# Computed substitutions in a three-helix minibinder against a DUF4363 family protein from *Trueperella pecoris*

## Sequences and site

Target, DUF4363 family protein (possibly one domain of it): MDVQAWKAWLMAFAAIMGFAAGLANDRTDWKAYAQQLVNTRNEALVSGDWETLAALTIEESAARAEDARLIEWMKRNDVNVEAVSTQIVSVDVVSRRGPVLDVVSHQRGAYLAGDEGSHTGDRLCRRWYLNEGRLEEIRPCQDE

Starting binder, 66 residues: MSEEEKEYRREVRERYRRYMKEAEKELEGLPEEEKRRRARKIVVIVSAQEPGVGFMELLEELEEEE

Co-folded model of the target and the binder:
Amino acid sequence: MDVQAWKAWLMAFAAIMGFAAGLANDRTDWKAYAQQLVNTRNEALVSGDWETLAALTIEESAARAEDARLIEWMKRNDVNVEAVSTQIVSVDVVSRRGPVLDVVSHQRGAYLAGDEGSHTGDRLCRRWYLNEGRLEEIRPCQDE
Amino acid sequence: MSEEEKEYRREVRERYRRYMKEAEKELEGLPEEEKRRRARKIVVIVSAQEPGVGFMELLEELEEEE
């Protein structure tokens, strides 16, 4: 197991649990929280670290199942991720219970190993259903 | 299937196809089968950074269509 991935996971998890344990939604910087969560997730994808990915999701949840399928697909196809970056653009709190967040993000660059070019993705809006500081489900945002 | 889910699947399909075209353009010069294989890996990784529910199922459907 990569020590850097564990350190990143532990730091992200401790920050998440600290904020979530307090449940002080009015004082939580949800943009910073979301940014740390995607940073940790992307580092885990780069290292193929299922244990770290699992720590970001609720057991037996839809989010956990999607990540499990992704890892299976990556293993089956011998996919290596060299660098991925996700920028959180904005976060709106839809419900303080959970909470439920509308997260706008912009994906930047992704590489396969080697001299492949980088890609810049679109802005995406996703509704995150959190539970105990972890992702339980991700759905599309509703129309604005 | 809800209307929101139908719209999500349409968005994912459209984005997948657009990203495939972009990736294949960057990989011009490779044999056609290798170009498509590599482009698919790039697109899946870019798209999977924030996967919504049902994304991997849809990806597998798209792969079978090809």
């Amino acid at each position: 197991m990569d020590v850097q991935a564990w350190k990143a996971w532990l730091m992200a998890f401790a920050a998440i649990m600290g904020f979530a344990a307090g449940l002080a939604n009015d004082r939580t910087d949800w943009k910073a929280y979301a940014q740390q969560l995607v940073n940790t997730r992307n580092e885990a994808l780069v290292s193929g670290d299922w244990e770290t990915l699992a720590a970001l999701t609720i057991e037996e949840s839809a989010a956990r199942a999607e990540d499990a399928r992704l890892i299976e697909w990556m293993k089956r196809n011998d996919v290596n991720v060299e660098a991925v970056s996700t920028q959180i653009v904005s976060v709106d709190v839809v419900s303080r219970r959970g909470p439920v967040l509308d997260v706008v993000s912009h994906q930047r660059g992704a590489y396969l190993a080697g001299d492949e070019g980088s890609h810049t993705g679109d802005r995406l809006c996703r509704r995150w259903y959190l539970n105990e500081g972890r992702l339980e489900e991700i759905r599309p945002c509703q129309d604005e | 299937m809800s209307e929101e889910e139908k719209e999500y699947r349409r968005e994912v399909r459209e984005r997948y196809r657009r990203y495939m075209k972009e990736a294949e353009k960057e990989l011009e010069g490779l044999p056609e089968e290798e170009k498509r294989r590599r482009a698919r890996k790039i697109v899946v990784i870019v798209s999977a950074q924030e996967p919504g529910v049902g994304f991997m199922e849809l990806l597998e459907e798209l792969e079978e269509e090809e």

The target site combines helices, strands and loops. Its helices offer Arg41, Glu66, Arg69, Leu70 and Trp73, its strands offer Gln107, Leu124, Arg126 and Ile138, and a loop running from Asp115 to Asp122 adds acidic charge. The binder meets this surface with three helices. In helix 1, Glu11 forms a salt bridge with the target's Arg126, and Arg18 forms one with its Asp122. In helix 2, Val44 and Ile45 bring nonpolar side chains to the target. In helix 3, Met56 lies against the target's Arg69, Leu70 and Trp73.

Structures and binding effects alike are computed; plausible as they may be, none has been measured. Each round below is compared with the reference, meaning the best design so far, which at first is the starting binder.

## Round 1: V44Q

The substitution V44Q falls in helix 2, where Val44 packs against the target's Trp73. Introduced into this binder, V44Q is predicted to be a severe setback for binding, and the reference keeps Val44. The model gives no reliable placement for Gln44, so no new contacts can be read. A likely reason is that glutamine, longer and more polar than valine, suits the space beside Trp73 poorly.

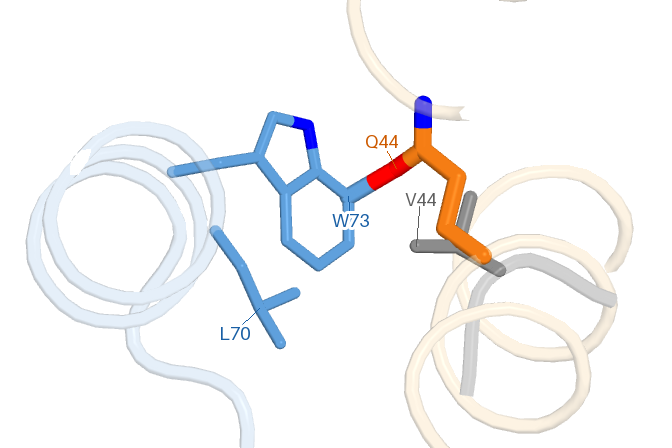
Close-up of V44Q, with the original valine in gray, the new glutamine in orange, and the target's Leu70 and Trp73 in blue. Only one of the repeated predictions is pictured each time, with dashes for its possible hydrogen bonds; the text goes by what most predictions agree on, which may be fewer bonds.

## Round 2: K41P and I42P

Two neighbors in helix 2 change together. The side chain of Lys41 hydrogen-bonds to the backbone of the target's Asn77 and packs on Val79, while Ile42 has no steady contact with the target. Of the two, the reference and the K41P/I42P variant, the better predicted binder is the reference, by a wide margin, and it stays in place. Neither proline is placed with any confidence. Proline is a poor fit within a helix, so the pair probably disturbs helix 2 itself, though the two effects cannot be separated.

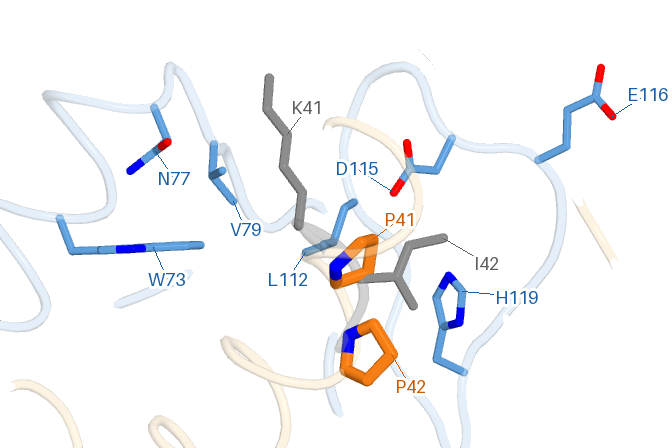
Close-up of K41P and I42P, with the target's Trp73, Asn77, Val79, Leu112, Asp115, Glu116 and His119.

## Round 3: V44H and S47H

This round places two histidines in helix 2. Val44 packs on the target's Trp73, and Ser47 makes only marginal contact with Gln107. For binding to the target, the pair is predicted to be harmful, and the reference is unchanged. His44 still packs on Trp73, and His47 touches Gln107 as lightly as serine did. Elsewhere, the binder's Arg38 gains a salt bridge with the target's Asp115, while its Arg40 loses a hydrogen bond to Asn77. These contacts do not clearly explain the decline.

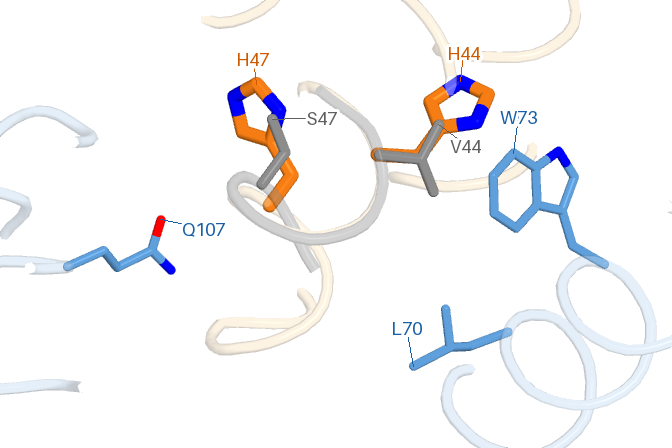
Close-up of V44H and S47H, with the target's Leu70, Trp73 and Gln107.

## Round 4: A23M and Q49W

Ala23, in helix 1, has no steady contact with the target. Gln49, in helix 2, packs on the target's Val84 and Gln107, hydrogen-bonds to Thr86, and uses its backbone to hydrogen-bond to Arg41. What A23M and Q49W do together, basically, is reduce predicted binding, so neither is carried forward. Met23 now packs on the target's His119. Trp49 packs on Leu45, Val81, Val84 and Gln107 and hydrogen-bonds to Gln107, but its bonds to Arg41 and Thr86 are gone. The added bulk may not repay those lost polar contacts, although the round does not isolate either substitution.

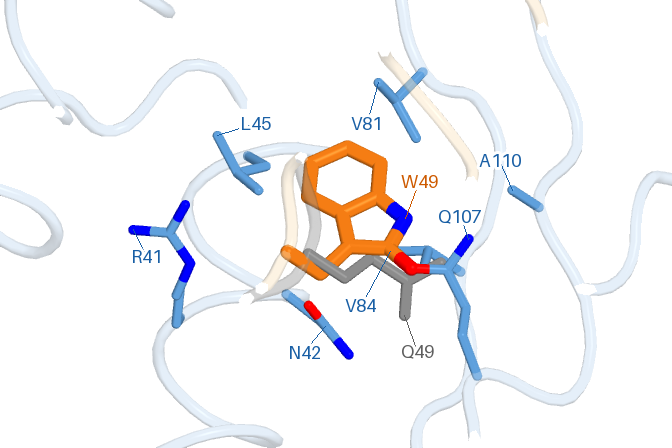
Close-up of Q49W, with the target's Arg41, Asn42, Leu45, Val81, Val84, Gln107 and Ala110.

## Round 5: R15Y

Arg15, in helix 1, packs on the target's Leu124 but also sits near the like charge of Arg126. Judged against the reference, the R15Y variant's hold on the target is predicted to be looser, and Arg15 is retained. Tyr15 has no steady contact with the target. The binder's Tyr19 also loses its hydrogen bond to the backbone of Asp122, while some contacts with Glu66 and Arg69 appear at helix 3. Removing a like charge does not compensate here, perhaps because the contact with Leu124 goes with it.

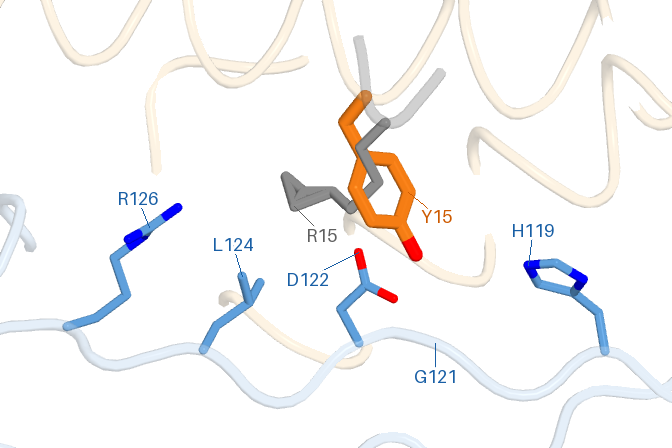
Close-up of R15Y, with the target's His119, Gly121, Asp122, Leu124 and Arg126.

## Round 6: Y19E and V44L

The side chain of Tyr19, in helix 1, hydrogen-bonds to the backbone of the target's Asp122, and Val44 packs on Trp73. In summary, for Y19E with V44L, the predicted direction of binding is downward, and the reference stands. Glu19 packs on the target's His119 and keeps the bond to the Asp122 backbone, but now brings a negative charge close to that acidic residue. Leu44 still packs on Trp73. Repulsion between Glu19 and Asp122 is a plausible cost, though the contribution of V44L remains unknown.

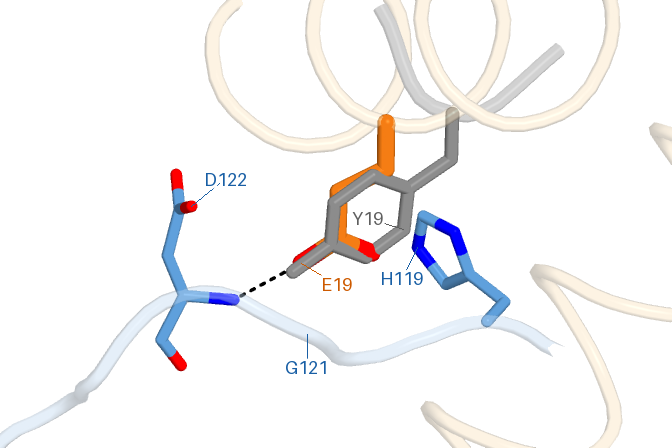
Close-up of Y19E, with the target's His119, Gly121 and Asp122.

## Round 7: V53I

Val53 lies in the loop between helices 2 and 3. It packs on the target's Glu137 and shares a backbone-to-backbone hydrogen bond with Ile138. Introduced into this binder, V53I is a predicted improvement for binding, and the variant becomes the new reference. Ile53 packs on the target's Ile138, Arg139 and Pro140. The binder's Tyr19 and Glu22 also pack on His119, although the salt bridge from Glu11 to Arg126 is lost. The larger nonpolar side chain probably helps by covering more of this strand.

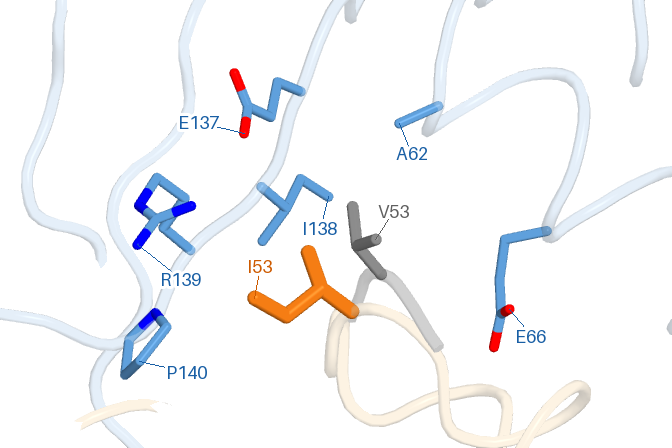
Close-up of V53I, with the target's Ala62, Glu66, Glu137, Ile138, Arg139 and Pro140.

## Round 8: Y19H and Q49R

In the reference, Tyr19 packs on the target's His119, Gly121 and Asp122 and hydrogen-bonds to Asp122 through both its backbone and its side chain. Gln49 hydrogen-bonds to Asn42 and Thr86 and packs on Val84 and Gln107. Of the two, the reference and the Y19H/Q49R variant, the better predicted binder is again the reference, by a large margin. His19 keeps only a hydrogen bond to Asp122. Arg49 packs on Gln107, bonds to the Asp122 backbone, and hydrogen-bonds to Arg41 through its own backbone. Both positions give up packing, which may account for the loss, but their shares cannot be told apart.

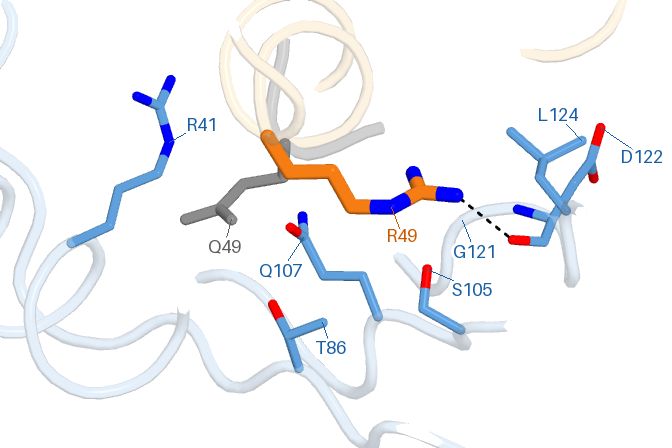
Close-up of Q49R, with the target's Arg41, Thr86, Ser105, Gln107, Gly121, Asp122 and Leu124.

## Round 9: F55Y and E60D

Both positions are in helix 3. The backbone of Phe55 hydrogen-bonds to the target's Glu66, and Glu60 forms a salt bridge with Arg69. For binding to the target, the pair is predicted to be strongly harmful, and both original residues remain. Tyr55 has only slight contact with Glu66, whereas Asp60 keeps the salt bridge. The whole binder settles differently on the target, and Tyr19 loses its packing on Gly121 and Asp122. The contacts do not show which substitution causes the shift.

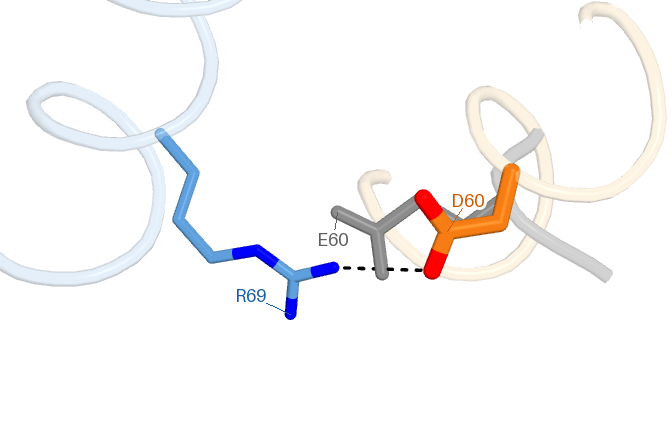
Close-up of E60D, with the target's Arg69.

## Round 10: R15F and V44I

Arg15 now packs on the target's Asp122 and Leu124, still near the like charge of Arg126, and Val44 packs on Trp73. What R15F and V44I do together, basically, is sharply reduce predicted binding, and the reference does not move. The model finds no dependable position for either new side chain. Phenylalanine removes a positive charge from beside Asp122, which may contribute, but V44I could matter as well.

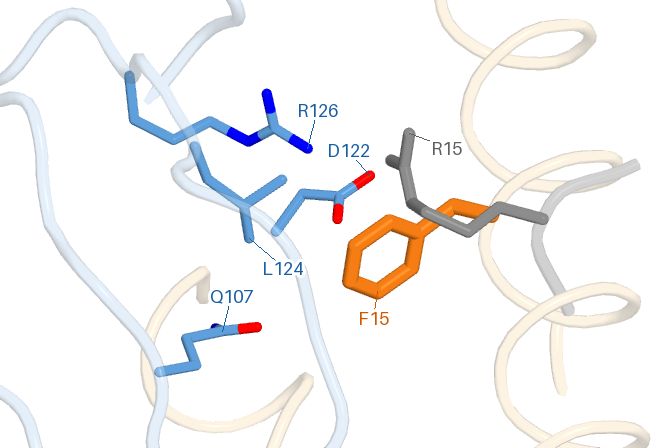
Close-up of R15F, with the target's Gln107, Asp122, Leu124 and Arg126.

## Round 11: I42R and P51N

Ile42, in helix 2, packs on the target's Leu112, Gly117, Ser118 and His119. Pro51, in the following loop, packs on Ile138. Judged against the reference, the I42R/P51N variant's hold on the target is predicted to be firmer, and both substitutions join V53I in the new reference. Arg42 forms a salt bridge with the target's Asp115 and still packs on Gly117 and Ser118. Asn51 makes only light contact with Arg126 and Ile138. Opposite charges at Arg42 and Asp115 offer a likely reason, but the round does not separate the two substitutions.

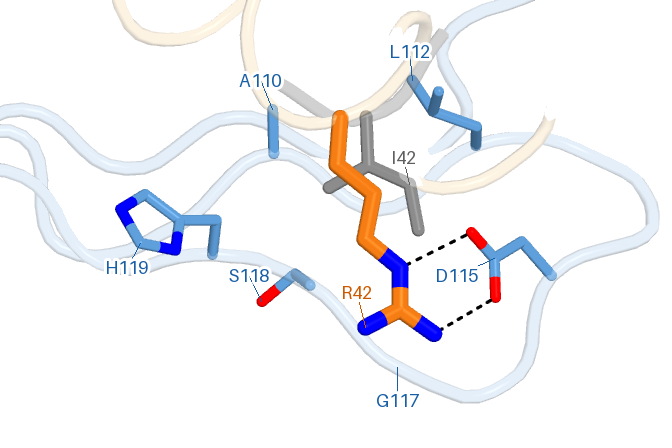
Close-up of I42R, with the target's Ala110, Leu112, Asp115, Gly117, Ser118 and His119.

## Round 12: Y19F and E57D

Tyr19 packs on the target's His119, Gly121 and Asp122, and its side chain hydrogen-bonds to the Asp122 backbone. Glu57, in helix 3, packs on and forms a salt bridge with Arg69, while lying near the like charge of Glu66. In summary, for Y19F with E57D, the predicted direction of binding is downward, and neither is kept. Phe19 still packs on Gly121 and Asp122, and Asp57 retains the salt bridge. Phenylalanine lacks tyrosine's hydroxyl, so the lost hydrogen bond is a likely cost, with E57D a possible contributor.

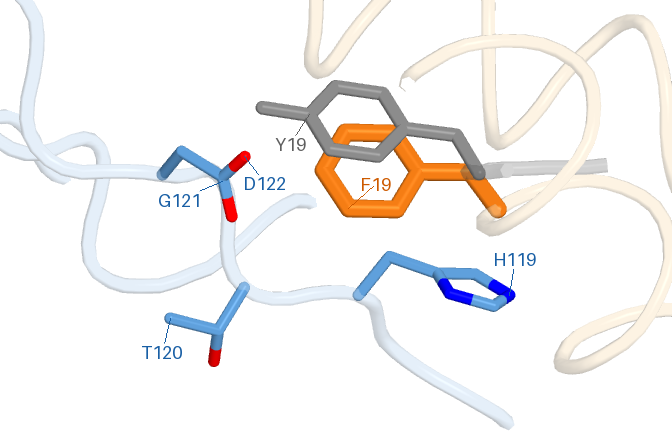
Close-up of Y19F, with the target's His119, Thr120, Gly121 and Asp122.

## Round 13: R38H and A48Q

Both positions are in helix 2. Arg38 lightly touches the target's Gly114 and Asp115, and Ala48 packs on Leu70. Introduced into this binder, the pair is predicted to be a large setback for binding, so the reference keeps Arg38 and Ala48. His38 makes slight contact with Asp115 and His119. Gln48 packs on Leu45 and hydrogen-bonds to Arg41 through its backbone, but no longer packs on Leu70. In helix 1, Arg15 and Tyr19 lose packing too. Glutamine's larger size may be hard to accommodate at position 48, though R38H is not ruled out as a cause.

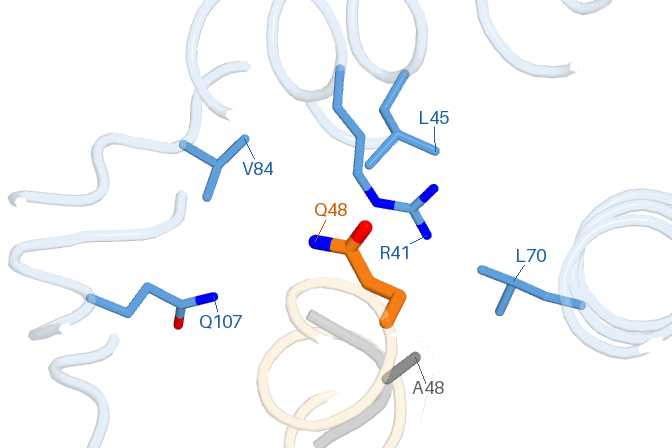
Close-up of A48Q, with the target's Arg41, Leu45, Leu70, Val84 and Gln107.

## Round 14: E26Y and M56W

Glu26, near the end of helix 1, only grazes the target's Ser118. Met56, in helix 3, packs on Arg69, Leu70 and Trp73, and its backbone hydrogen-bonds to Glu66. Of the two, the reference and the E26Y/M56W variant, the better predicted binder is the variant, which becomes the new reference. Tyr26 grazes Ser118 much as glutamate did. Trp56 packs on Glu66, Arg69, Leu70 and Trp73, and its side chain hydrogen-bonds to both the backbone and the side chain of Glu66. The large aromatic side chain probably helps, but a contribution from E26Y cannot be excluded.

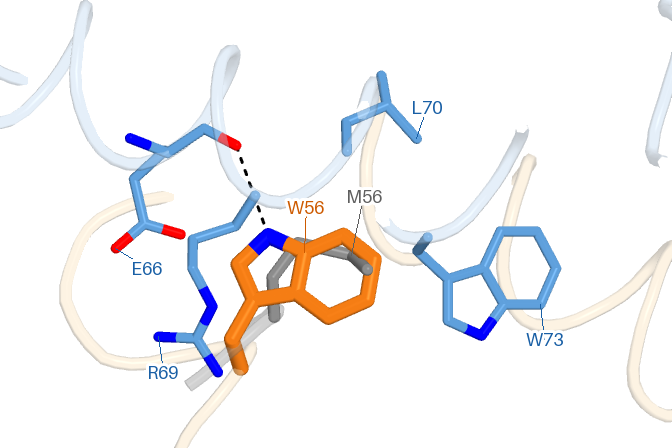
Close-up of M56W, with the target's Glu66, Arg69, Leu70 and Trp73.

## Round 15: V44T

Val44 still packs on the target's Trp73. For binding to the target, V44T is predicted to be inconsequential, and the reference keeps valine. Thr44 also packs on Trp73, and the binder's Glu50 gains packing on Gln107. Threonine is close to valine in size, which may be why the exchange is tolerated despite its added polarity.

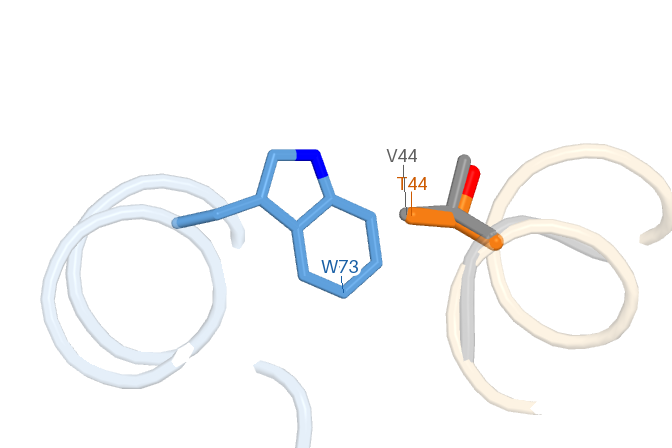
Close-up of V44T, with the target's Trp73.

## Round 16: N51R

Asn51, introduced earlier in the loop, now hydrogen-bonds to the target's Arg126. What N51R does, basically, is reduce predicted binding, and asparagine stays. Arg51 forms a salt bridge with Asp67 and packs on Ile138, but it lies near the like charge of Arg41 and loses the bond to Arg126. Tyr8 no longer packs on Arg126 either. Added positive charge in a region that already holds Arg41 and Arg126 is a plausible reason.

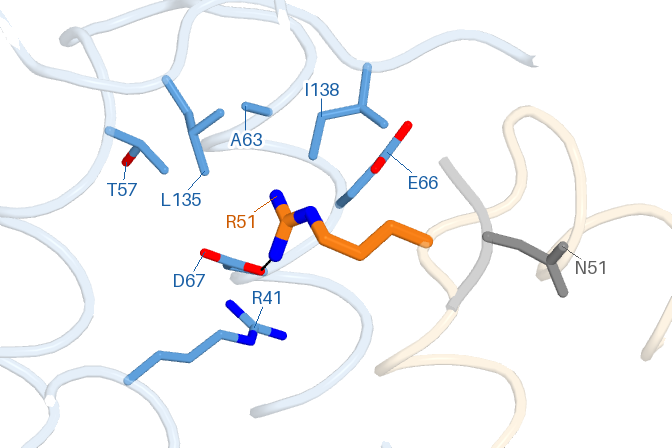
Close-up of N51R, with the target's Arg41, Thr57, Ala63, Glu66, Asp67, Leu135 and Ile138.

## Round 17: Y8Q and R42K

Tyr8, in helix 1, packs on the target's Arg126 and Pro140. Arg42 packs on Leu112, Gly117 and Ser118 and forms a salt bridge with Asp115. Judged against the reference, the Y8Q/R42K variant's hold on the target is predicted to be much looser, and the reference is retained. Gln8 packs only on Pro140. Lys42 packs on Leu112 and Asp115, without the salt bridge. Losing tyrosine's aromatic surface and arginine's ionic contact could both contribute, and the round does not divide the effect between them.

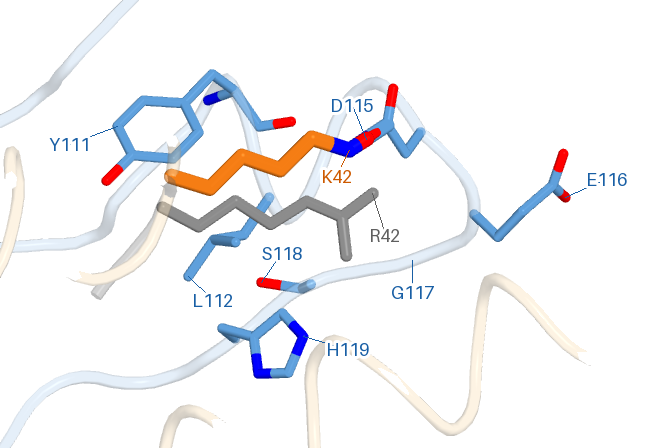
Close-up of R42K, with the target's Tyr111, Leu112, Asp115, Glu116, Gly117, Ser118 and His119.

## The resulting design

The best design is the reference from round 14. It carries I42R, P51N, V53I, E26Y and M56W, and is predicted to bind far better than the starting binder.

Final binder: MSEEEKEYRREVRERYRRYMKEAEKYLEGLPEEEKRRRARKRVVIVSAQENGIGFWELLEELEEEE

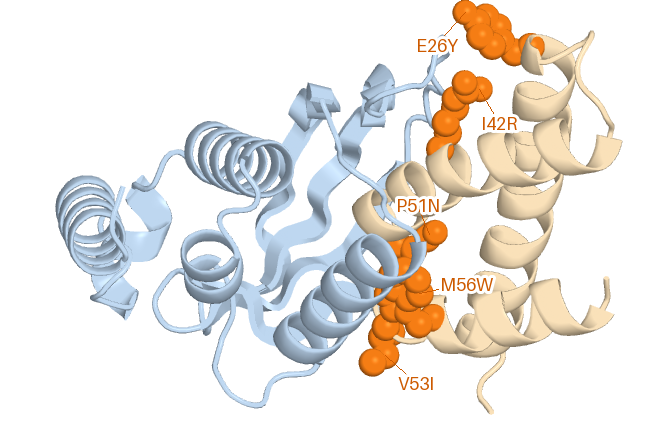
The whole final complex, with the target in pale blue, the binder in pale orange, and the side chains that differ from the starting binder as orange spheres.

## What this target wants from a binder

The predictions favor a binder that matches its charges to the target's and keeps its nonpolar contacts well fitted. Position 56 faces Glu66, Arg69, Leu70 and Trp73, where a large aromatic residue that can also hydrogen-bond appears to suit, although M56W was tried only alongside E26Y. Position 53 favors isoleucine over valine against the strand around Ile138, and this was tested alone.

Beside Trp73, position 44 favors a compact side chain: valine and threonine are predicted to be equivalent, while glutamine alone is strongly unfavorable. Histidine, leucine and isoleucine also appear in weaker variants, but always with a second substitution.

The acidic loop favors positive charge. Arginine at position 42 can pair with Asp115, and lysine looks like a weaker substitute, though both were tested in pairs. Arginine at position 15 is worth keeping near Asp122 and Leu124, since tyrosine alone is unfavorable there. Tyrosine at position 19 combines packing with hydrogen bonding to Asp122; glutamate, histidine and phenylalanine all accompany losses, each within a pair.

Near Arg41 and Arg126, position 51 favors neutral asparagine over arginine. Glutamine at position 49 and alanine at position 48 also seem best left alone, with the same caution about paired substitutions. The predictions advise against prolines within helix 2, extra negative charge beside Asp122, and extra positive charge beside Arg41.